The target is Killer protein from Pseudomonadota, possibly a single domain of it.

Target sequence: MIKKFRHKGLKRFFDDPRYTDKRGISAIIADRLIVILDALDTIEKAEEMDIVGLYFHGLKGQRKGEYSVRVTGNWRITWRMDGNDVIDLNLEDYH

Starting antibody Fv, numbered sequentially along each chain: VH: QVQLQESGPGLVAPSQSLSITCTVSGFSGSTPGVNWVRQPPGKGLEWLGMIINFKLKMYNSALKSRLSISKDNSKSQVFLKMNSLHTDDTARYYCARTYQSNLAYWGQGTTLTVSS VL: DIVLTQSPASLSASVGETVTITCRASGNIFDELAWYQQKQGKSPQLLVYSADNLADGVPSRFSGSGSGTQYSLKINSLQPEDFGSYYCQHLGLTSMTFGGGTKLEIK

Here is the predicted structure of the unmutated complex.
Amino acid sequence: MIKKFRHKGLKRFFDDPRYTDKRGISAIIADRLIVILDALDTIEKAEEMDIVGLYFHGLKGQRKGEYSVRVTGNWRITWRMDGNDVIDLNLEDYH
Amino acid sequence: QVQLQESGPGLVAPSQSLSITCTVSGFSGSTPGVNWVRQPPGKGLEWLGMIINFKLKMYNSALKSRLSISKDNSKSQVFLKMNSLHTDDTARYYCARTYQSNLAYWGQGTTLTVSS
Amino acid sequence: DIVLTQSPASLSASVGETVTITCRASGNIFDELAWYQQKQGKSPQLLVYSADNLADGVPSRFSGSGSGTQYSLKINSLQPEDFGSYYCQHLGLTSMTFGGGTKLEIK
Repeated sequence: MIKKFRHKGLKRFFDDPRYTDKRGISAIIADRLIVILDALDTIEKAEEMDIVGLYFHGLKGQRKGEYSVRVTGNWRITWRMDGNDVIDLNLEDYH
Repeated sequence: QVQLQESGPGLVAPSQSLSITCTVSGFSGSTPGVNWVRQPPGKGLEWLGMIINFKLKMYNSALKSRLSISKDNSKSQVFLKMNSLHTDDTARYYCARTYQSNLAYWGQGTTLTVSS
Repeated sequence: DIVLTQSPASLSASVGETVTITCRASGNIFDELAWYQQKQGKSPQLLVYSADNLADGVPSRFSGSGSGTQYSLKINSLQPEDFGSYYCQHLGLTSMTFGGGTKLEIK
């Protein structure tokens, strides 16, 4: 389950059961975010996000223990696992 | 090394139902996302759907009403079910596993013939 | 849904030639495109992902390119083992489609 966010706009978007509160996120990526957020809320292991088209991978170096998937273009969702829960969920510009 | 193997009935009559099993081996941890793809004789590839977990499944929209995908993690098996078969459903059926979010591991495929 | 149009549908070439296969998308797919090789009677094998990245173990004579709606697979200096069928695939979050395929035959 998703427990903690680093991104306030992403948290507002997820906390709205209709996915209509888009303050602080781009409307262009909202449909993709819905799919990714719904998936992240159901997983128990990070590797379950190795979904075709998402470019799932673990981060390296100082970010070791974080995971990443592609939303679109340069935008990524990153997170850590705490047991079966998703924490530190963030939306970032990659590059 | 990751291996996938499909098994199915081979020959089925029209209007009946299909069940194909994909057995996945050679990995550590939970079974990753599994995709189903078919190929009619002499024709191209068609994606049918995928399963990640019991809550997260996706289907080809044109076939969604007839498809069901499920999994049994204890047996490392994924099941494709298709109802109301037509002769047009005659094809080789593949299961494929993602690696780095691409369909990198494919089974050998199993042939289904739909004929009276 | 995105529609992928591959061309040519078939192509004859000799060993040592260079060939190019194209894949046109009905809309911008933002480099979310893979290429597969399928030899007669065998399963497809991934060649290229994200438009221009070679999969592990794929010879450097293969290359992918393109952006937006136009993508290409180039095979330099064809080898006997390169004959077969080639498919492009769109790998979108909500859309998964294959192109119609290109059959590459020995001349």

All structures and outcomes here come from computed predictions, not from measurements.

Trial 1 mutates Q to R at heavy-chain position 100, in CDR-H3. Predicted affinity decreases. Heavy-chain Q100 only grazes target D50 and F56, and with arginine the complex can no longer be modelled with confidence. A positive charge near an aspartate might look attractive, but the longer side chain may not fit beside this target loop. The starting antibody remains the working design.

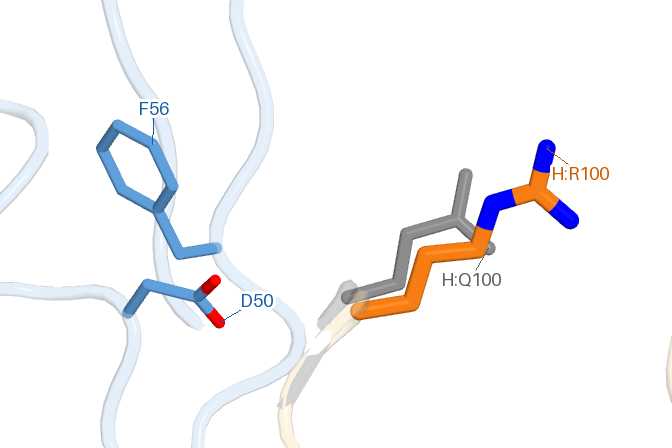
Q to R at heavy-chain position 100 beside target D50 and F56, with the old side chain gray, the new one orange and target residues blue. In every panel, a dashed line is a polar contact in that particular model; the text follows the consensus of the predictions, so the two can differ.

Trial 2 changes the next residue, S to R at heavy-chain position 101, and is expected to reduce affinity. The serine is closely engaged with a target loop. It hydrogen bonds to target D50 and to the backbone of target I51, Y55 and F56, pairs its own backbone with that of target G53, and lies against target L54 and Y55. The arginine variant has no reliable pose. A small hydroxyl side chain can nestle among backbone groups where arginine probably has no room, and the serine stays.

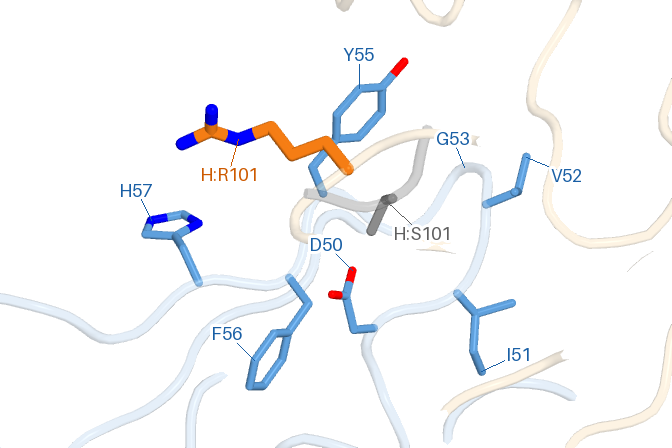
S to R at heavy-chain position 101, with target D50, I51, V52, G53, Y55, F56 and H57.

Trial 3 makes two mutations in CDR-L3, G to N at light-chain position 92 and M to L at light-chain position 96. The pair is predicted to boost binding. Light-chain G92 has no consistent contact, whereas N92 rests against target R32, on a helix, and hydrogen bonds to it. Asparagine's amide oxygen is a natural acceptor for arginine. Light-chain L96 takes over the methionine's hydrophobic contact with target V52. The new hydrogen bond is a plausible source of the gain, though neither mutation is tested alone. Both enter the working design.

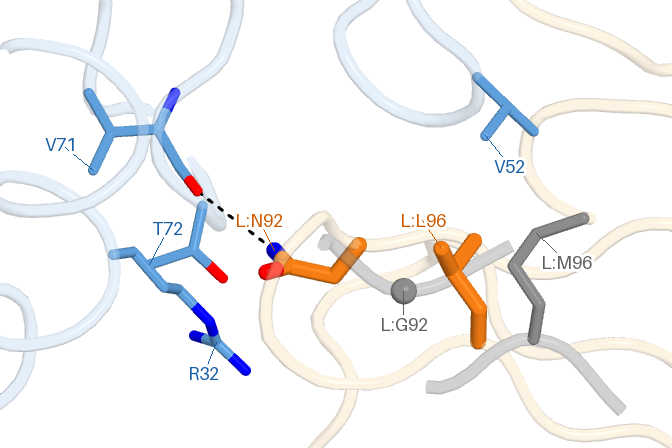
G to N at light-chain position 92 and M to L at light-chain position 96, with target R32, V52, V71 and T72.

Trial 4 combines S to D at heavy-chain position 101 with L to V at light-chain position 93. The variant scores far below the working design and has no dependable pose. Aspartate would put a negative charge near target D50 and, unlike serine, cannot donate a side-chain hydrogen bond to backbone carbonyls. Valine shortens light-chain L93, which touches target V35 and L54. Either change could contribute, and neither is kept.

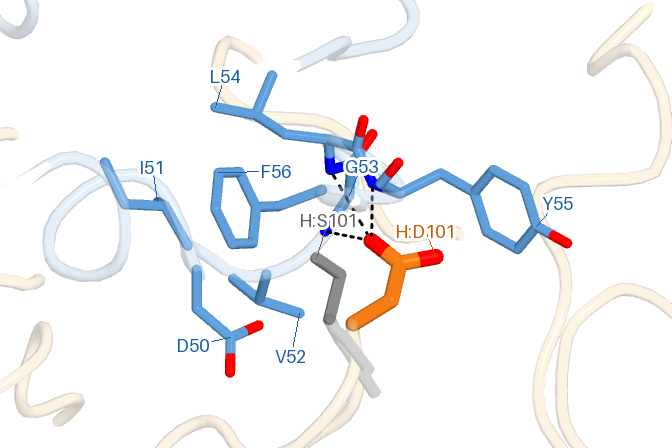
S to D at heavy-chain position 101, with the target loop from D50 to F56.

In trial 5, the mutations are S to K at heavy-chain position 101 and L to I at light-chain position 93. Predicted affinity decreases sharply, and the binding mode is again uncertain. Isoleucine preserves the hydrophobic character that suits target V35 and L54, although it branches differently. Lysine complements the charge of target D50 but is much longer than serine. With both charges faring poorly at heavy-chain position 101, size may be the shared problem, though the light-chain mutation cannot be cleared. Both are discarded.

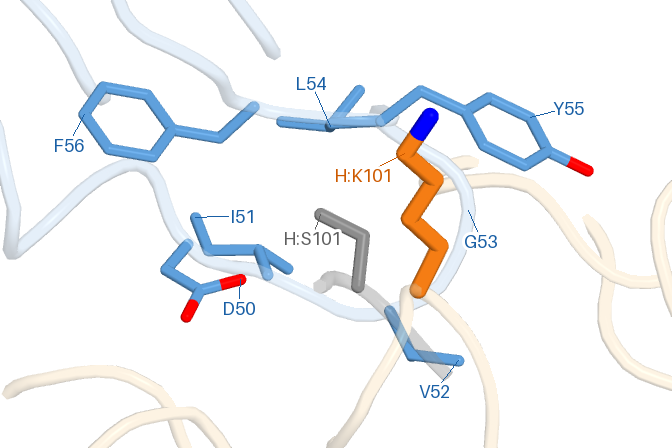
S to K at heavy-chain position 101, with target residues D50 through F56.

Trial 6 introduces T to E at heavy-chain position 98 and N to D at light-chain position 92. This is expected to be a much weaker binder, and it yields no trustworthy pose. Heavy-chain T98 hydrogen bonds to the backbone of target D50 and sits against target I51 and V52. Glutamate would bring a longer, negatively charged side chain into these acidic and hydrophobic surroundings. Light-chain D92 could in principle pair with target R32, as N92 does, so the heavy-chain change seems the likelier cause. The working design is unchanged.

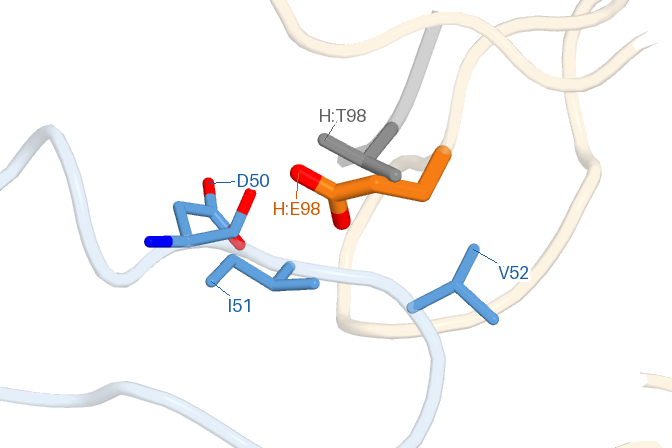
T to E at heavy-chain position 98, with target D50, I51 and V52.

Trial 7 tries M to W at heavy-chain position 50, in CDR-H2, and L to F at light-chain position 93. Predicted affinity stays about the same. Heavy-chain M50 contacts target I51 and V52, while W50 keeps I51 and trades V52 for V35. Light-chain F93 retains the leucine's contacts with target V35 and L54 and also reaches target R32 and I36. This largely hydrophobic patch apparently has room for rings, but broader contact brings no net gain, and the pair is not adopted.

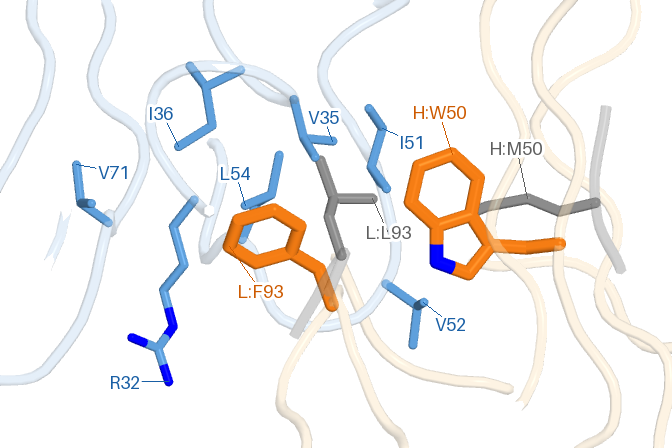
M to W at heavy-chain position 50 and L to F at light-chain position 93, with target R32, V35, I36, I51, V52, L54 and V71.

Trial 8 mutates F to D at light-chain position 30, in CDR-L1, and is expected to have little effect on affinity. In the working design, light-chain F30 lies against target G73. D30 forms a salt bridge with target R70, on a strand, hydrogen bonds to that residue through its own backbone, and bonds to the backbone of target G73. The new polar contacts may only repay the lost ring contact and the cost of stripping water from charged groups. The phenylalanine stays.

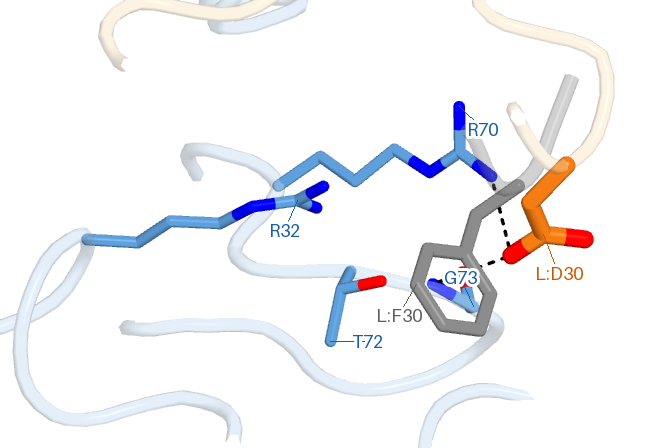
F to D at light-chain position 30, with target R32, R70, T72 and G73.

Trial 9 makes the single mutation S to T at heavy-chain position 101. It is predicted to diminish binding greatly, and no convincing pose emerges. Threonine retains the hydroxyl and adds only a methyl group, so it has the chemistry to repeat the serine's hydrogen bonds with the target loop from D50 to F56. The likely explanation is a fit too tight for even that addition, which agrees with the outcomes for arginine, aspartate and lysine. The serine is retained.

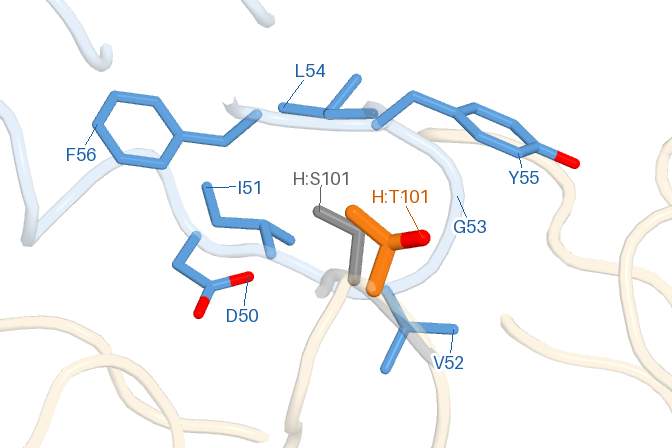
S to T at heavy-chain position 101, with the target segment from D50 to F56.

Trial 10 pairs K to G at heavy-chain position 55 with S to M at heavy-chain position 101. The design scores far below the working design, with its placement on the target unresolved. Glycine removes the side chain that rests on target T42 and may loosen CDR-H2. Methionine lacks the serine's hydroxyl and needs more space in the target loop. Given the threonine result, the methionine could be enough to explain the loss, so little can be concluded about the glycine. Neither is carried forward.

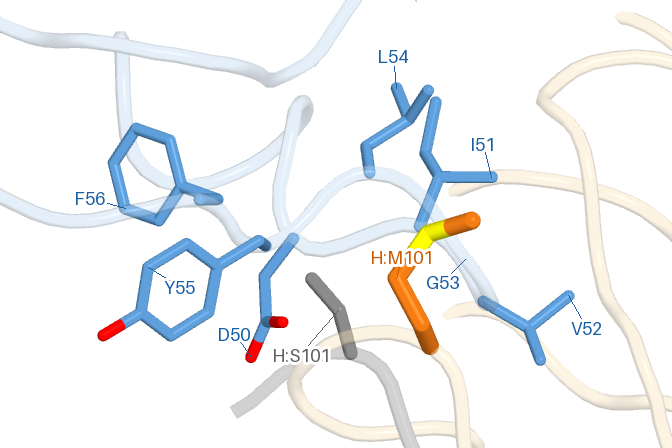
S to M at heavy-chain position 101, laid onto the working design's pose, with target D50 through F56.

Trial 11 changes I to Y at heavy-chain position 52 and E to Q at light-chain position 32. Together they are expected to reduce affinity substantially, and the modelled complex is unreliable. Heavy-chain I52 fits against target E48 and I51, where a tyrosine ring may be too bulky. Light-chain E32 hydrogen bonds to target T72 in the working design and forms a salt bridge with target R70 in the starting antibody. Glutamine can still hydrogen bond but gives up that charge. The effects cannot be separated, and both mutations are dropped.

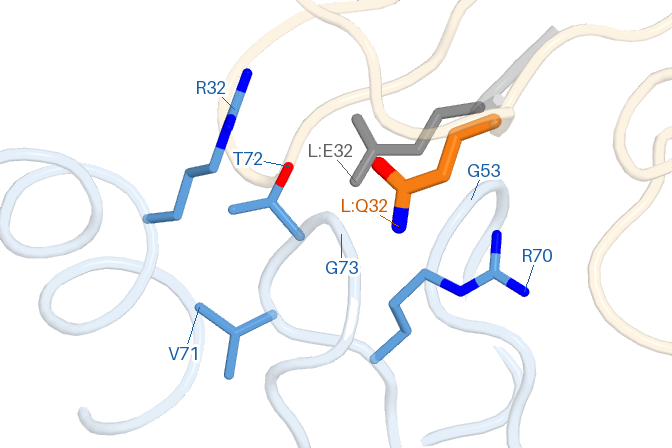
E to Q at light-chain position 32, laid onto the working design's pose, with target R32, G53, R70, V71, T72 and G73.

Trial 12 tests N to Y at heavy-chain position 53 with L to G at light-chain position 91. A weaker binder is expected. Heavy-chain N53 hydrogen bonds to target T42, and Y53 loses that bond, leaning on target E48 instead. Light-chain L91 presses against target V52, whereas G91 merely brushes target V52 and G53. Giving up a hydrogen bond and a hydrophobic contact could account for the decline, in unknown proportions. The working design stands.

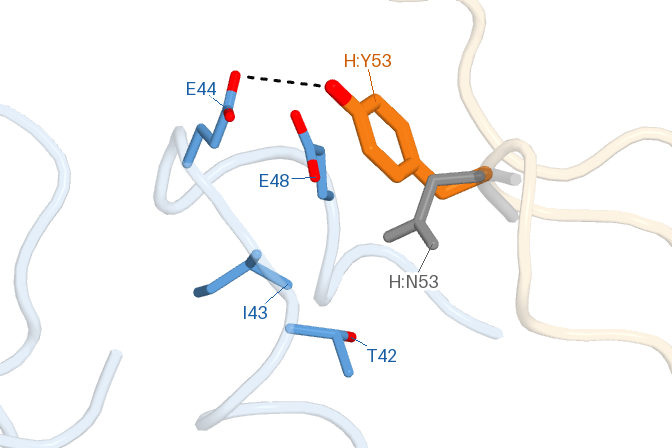
N to Y at heavy-chain position 53, with target T42, I43, E44 and E48.

Trial 13 alters neighbouring heavy-chain residues, I to F at position 52 and N to T at position 53. Predicted affinity falls steeply, and the pose is too uncertain to assign new contacts. Like tyrosine before it, phenylalanine may crowd the space that isoleucine fills beside target E48 and I51. Threonine is shorter than asparagine and may not reach target T42. Both readings are tentative, and neither mutation is kept.

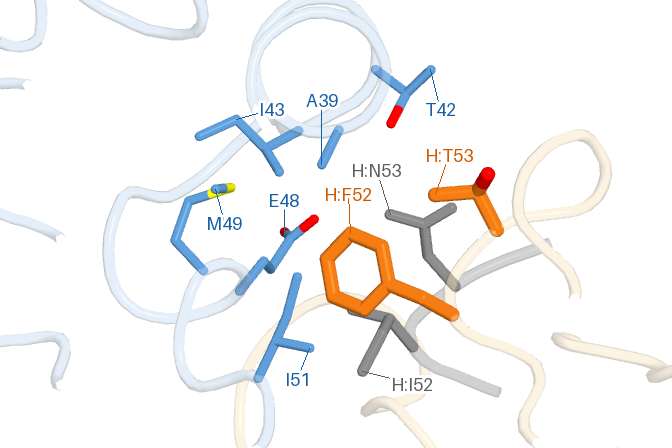
I to F at heavy-chain position 52 and N to T at heavy-chain position 53, with target A39, T42, I43, E48, M49 and I51.

Trial 14 mutates L to I at light-chain position 96, and the variant scores about level with the working design. Leucine sits against target V52, while isoleucine only skims it. The similar outcome suggests that this position tolerates a change of hydrophobic shape and does not depend on close contact. The leucine remains.

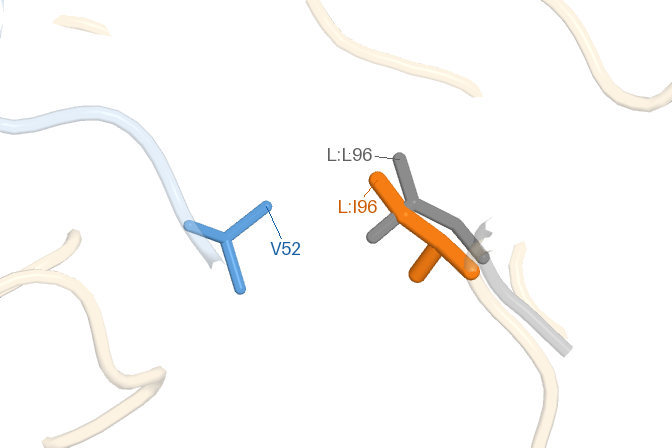
L to I at light-chain position 96, with target V52.

Trial 15 mutates L to F at heavy-chain position 56, in CDR-H2. This is expected to enhance affinity greatly. The leucine contacts target A39, while the phenylalanine spreads across target D38, A39 and T42. These residues lie on one face of a helix, where the small alanine leaves space for a flat ring. Covering more of that surface probably explains the gain, and this time a single mutation can take the credit. Heavy-chain F56 joins the working design.

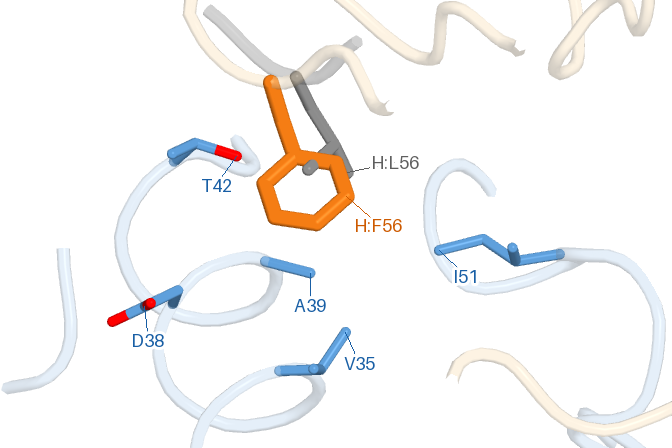
L to F at heavy-chain position 56, with target V35, D38, A39, T42 and I51.

Trial 16 makes the mutation K to R at heavy-chain position 55. Predicted affinity is essentially unchanged. Arginine preserves the lysine's charge and its contact with target T42, and adds a hydrogen bond to that residue's backbone. The bond may do little more than replace one made with water. The working design keeps its lysine.

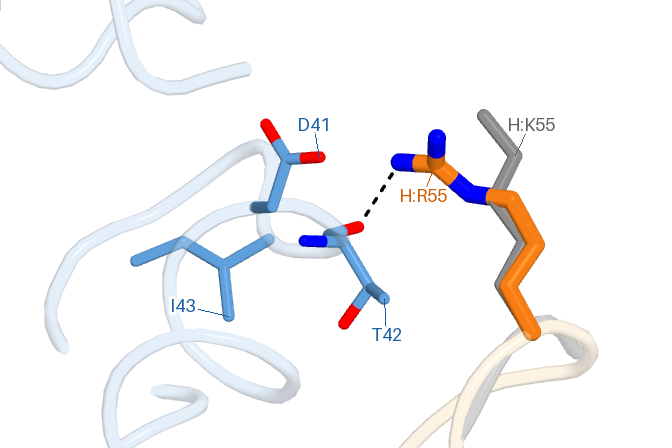
K to R at heavy-chain position 55, with target D41, T42 and I43.

Trial 17 combines N to E at heavy-chain position 53 with L to A at light-chain position 91. The pair is predicted to diminish binding severely. Heavy-chain N53 now hydrogen bonds to target T42 and E48. E53 loses both bonds and lies against target E48, bringing like charges together. Heavy-chain K55 and F56 also lose touch with target T42, and heavy-chain M58 with target V35, although heavy-chain F56 gains target V35 and light-chain L93 gains target I36. Light-chain A91 contacts target V52, which L91 only grazes in the working design. Repulsion that shifts CDR-H2 is a plausible cause, but the alanine may contribute. Both are rejected.

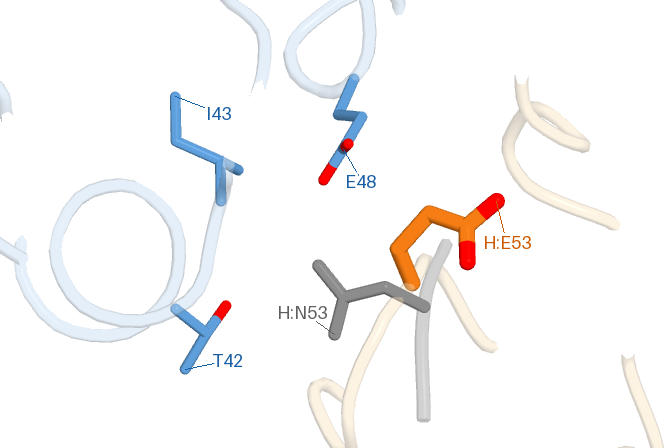
N to E at heavy-chain position 53, with target T42, I43 and E48.

The best design overall comes from trial 15. It carries G to N at light-chain position 92, M to L at light-chain position 96 and L to F at heavy-chain position 56. Its interface is modelled with confidence, and it is expected to be a much stronger binder than the starting antibody.

Final sequence: VH: QVQLQESGPGLVAPSQSLSITCTVSGFSGSTPGVNWVRQPPGKGLEWLGMIINFKFKMYNSALKSRLSISKDNSKSQVFLKMNSLHTDDTARYYCARTYQSNLAYWGQGTTLTVSS VL: DIVLTQSPASLSASVGETVTITCRASGNIFDELAWYQQKQGKSPQLLVYSADNLADGVPSRFSGSGSGTQYSLKINSLQPEDFGSYYCQHLNLTSLTFGGGTKLEIK

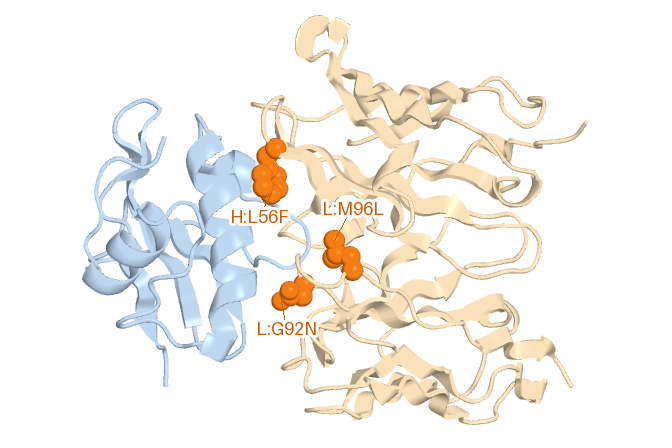
The whole final complex, with the target pale blue, the binder pale orange and the side chains that differ from the start as orange spheres.

Against this target, the predictions favor a small hydrogen-bonding side chain tucked into the target loop from D50 to F56. Heavy-chain S101 fills that role, and every replacement tried, even threonine, comes with lower predicted affinity. Heavy-chain T98 bonds to the same loop, while heavy-chain M50, I52 and L103 and light-chain L93 and L96 supply hydrophobic contact around target I51, V52 and L54.

On the target's helices, the predictions favor an aromatic ring at heavy-chain position 56, covering target D38, A39 and T42. They also support neutral amides at heavy-chain position 53, facing target T42 and E48, and at light-chain position 92, facing target R32, although that evidence comes from paired mutations. Light-chain E32 adds a salt bridge to target R32 and a hydrogen bond to target T72 in the final model.

The predictions argue against anything larger than serine at heavy-chain position 101 and against arginine at heavy-chain position 100. More tentatively, they disfavor acidic side chains near target E48 or D50, rings at heavy-chain position 52, and trimming light-chain L91. Extra polar contacts from light-chain position 30 or heavy-chain position 55 are tolerated but bring no predicted gain.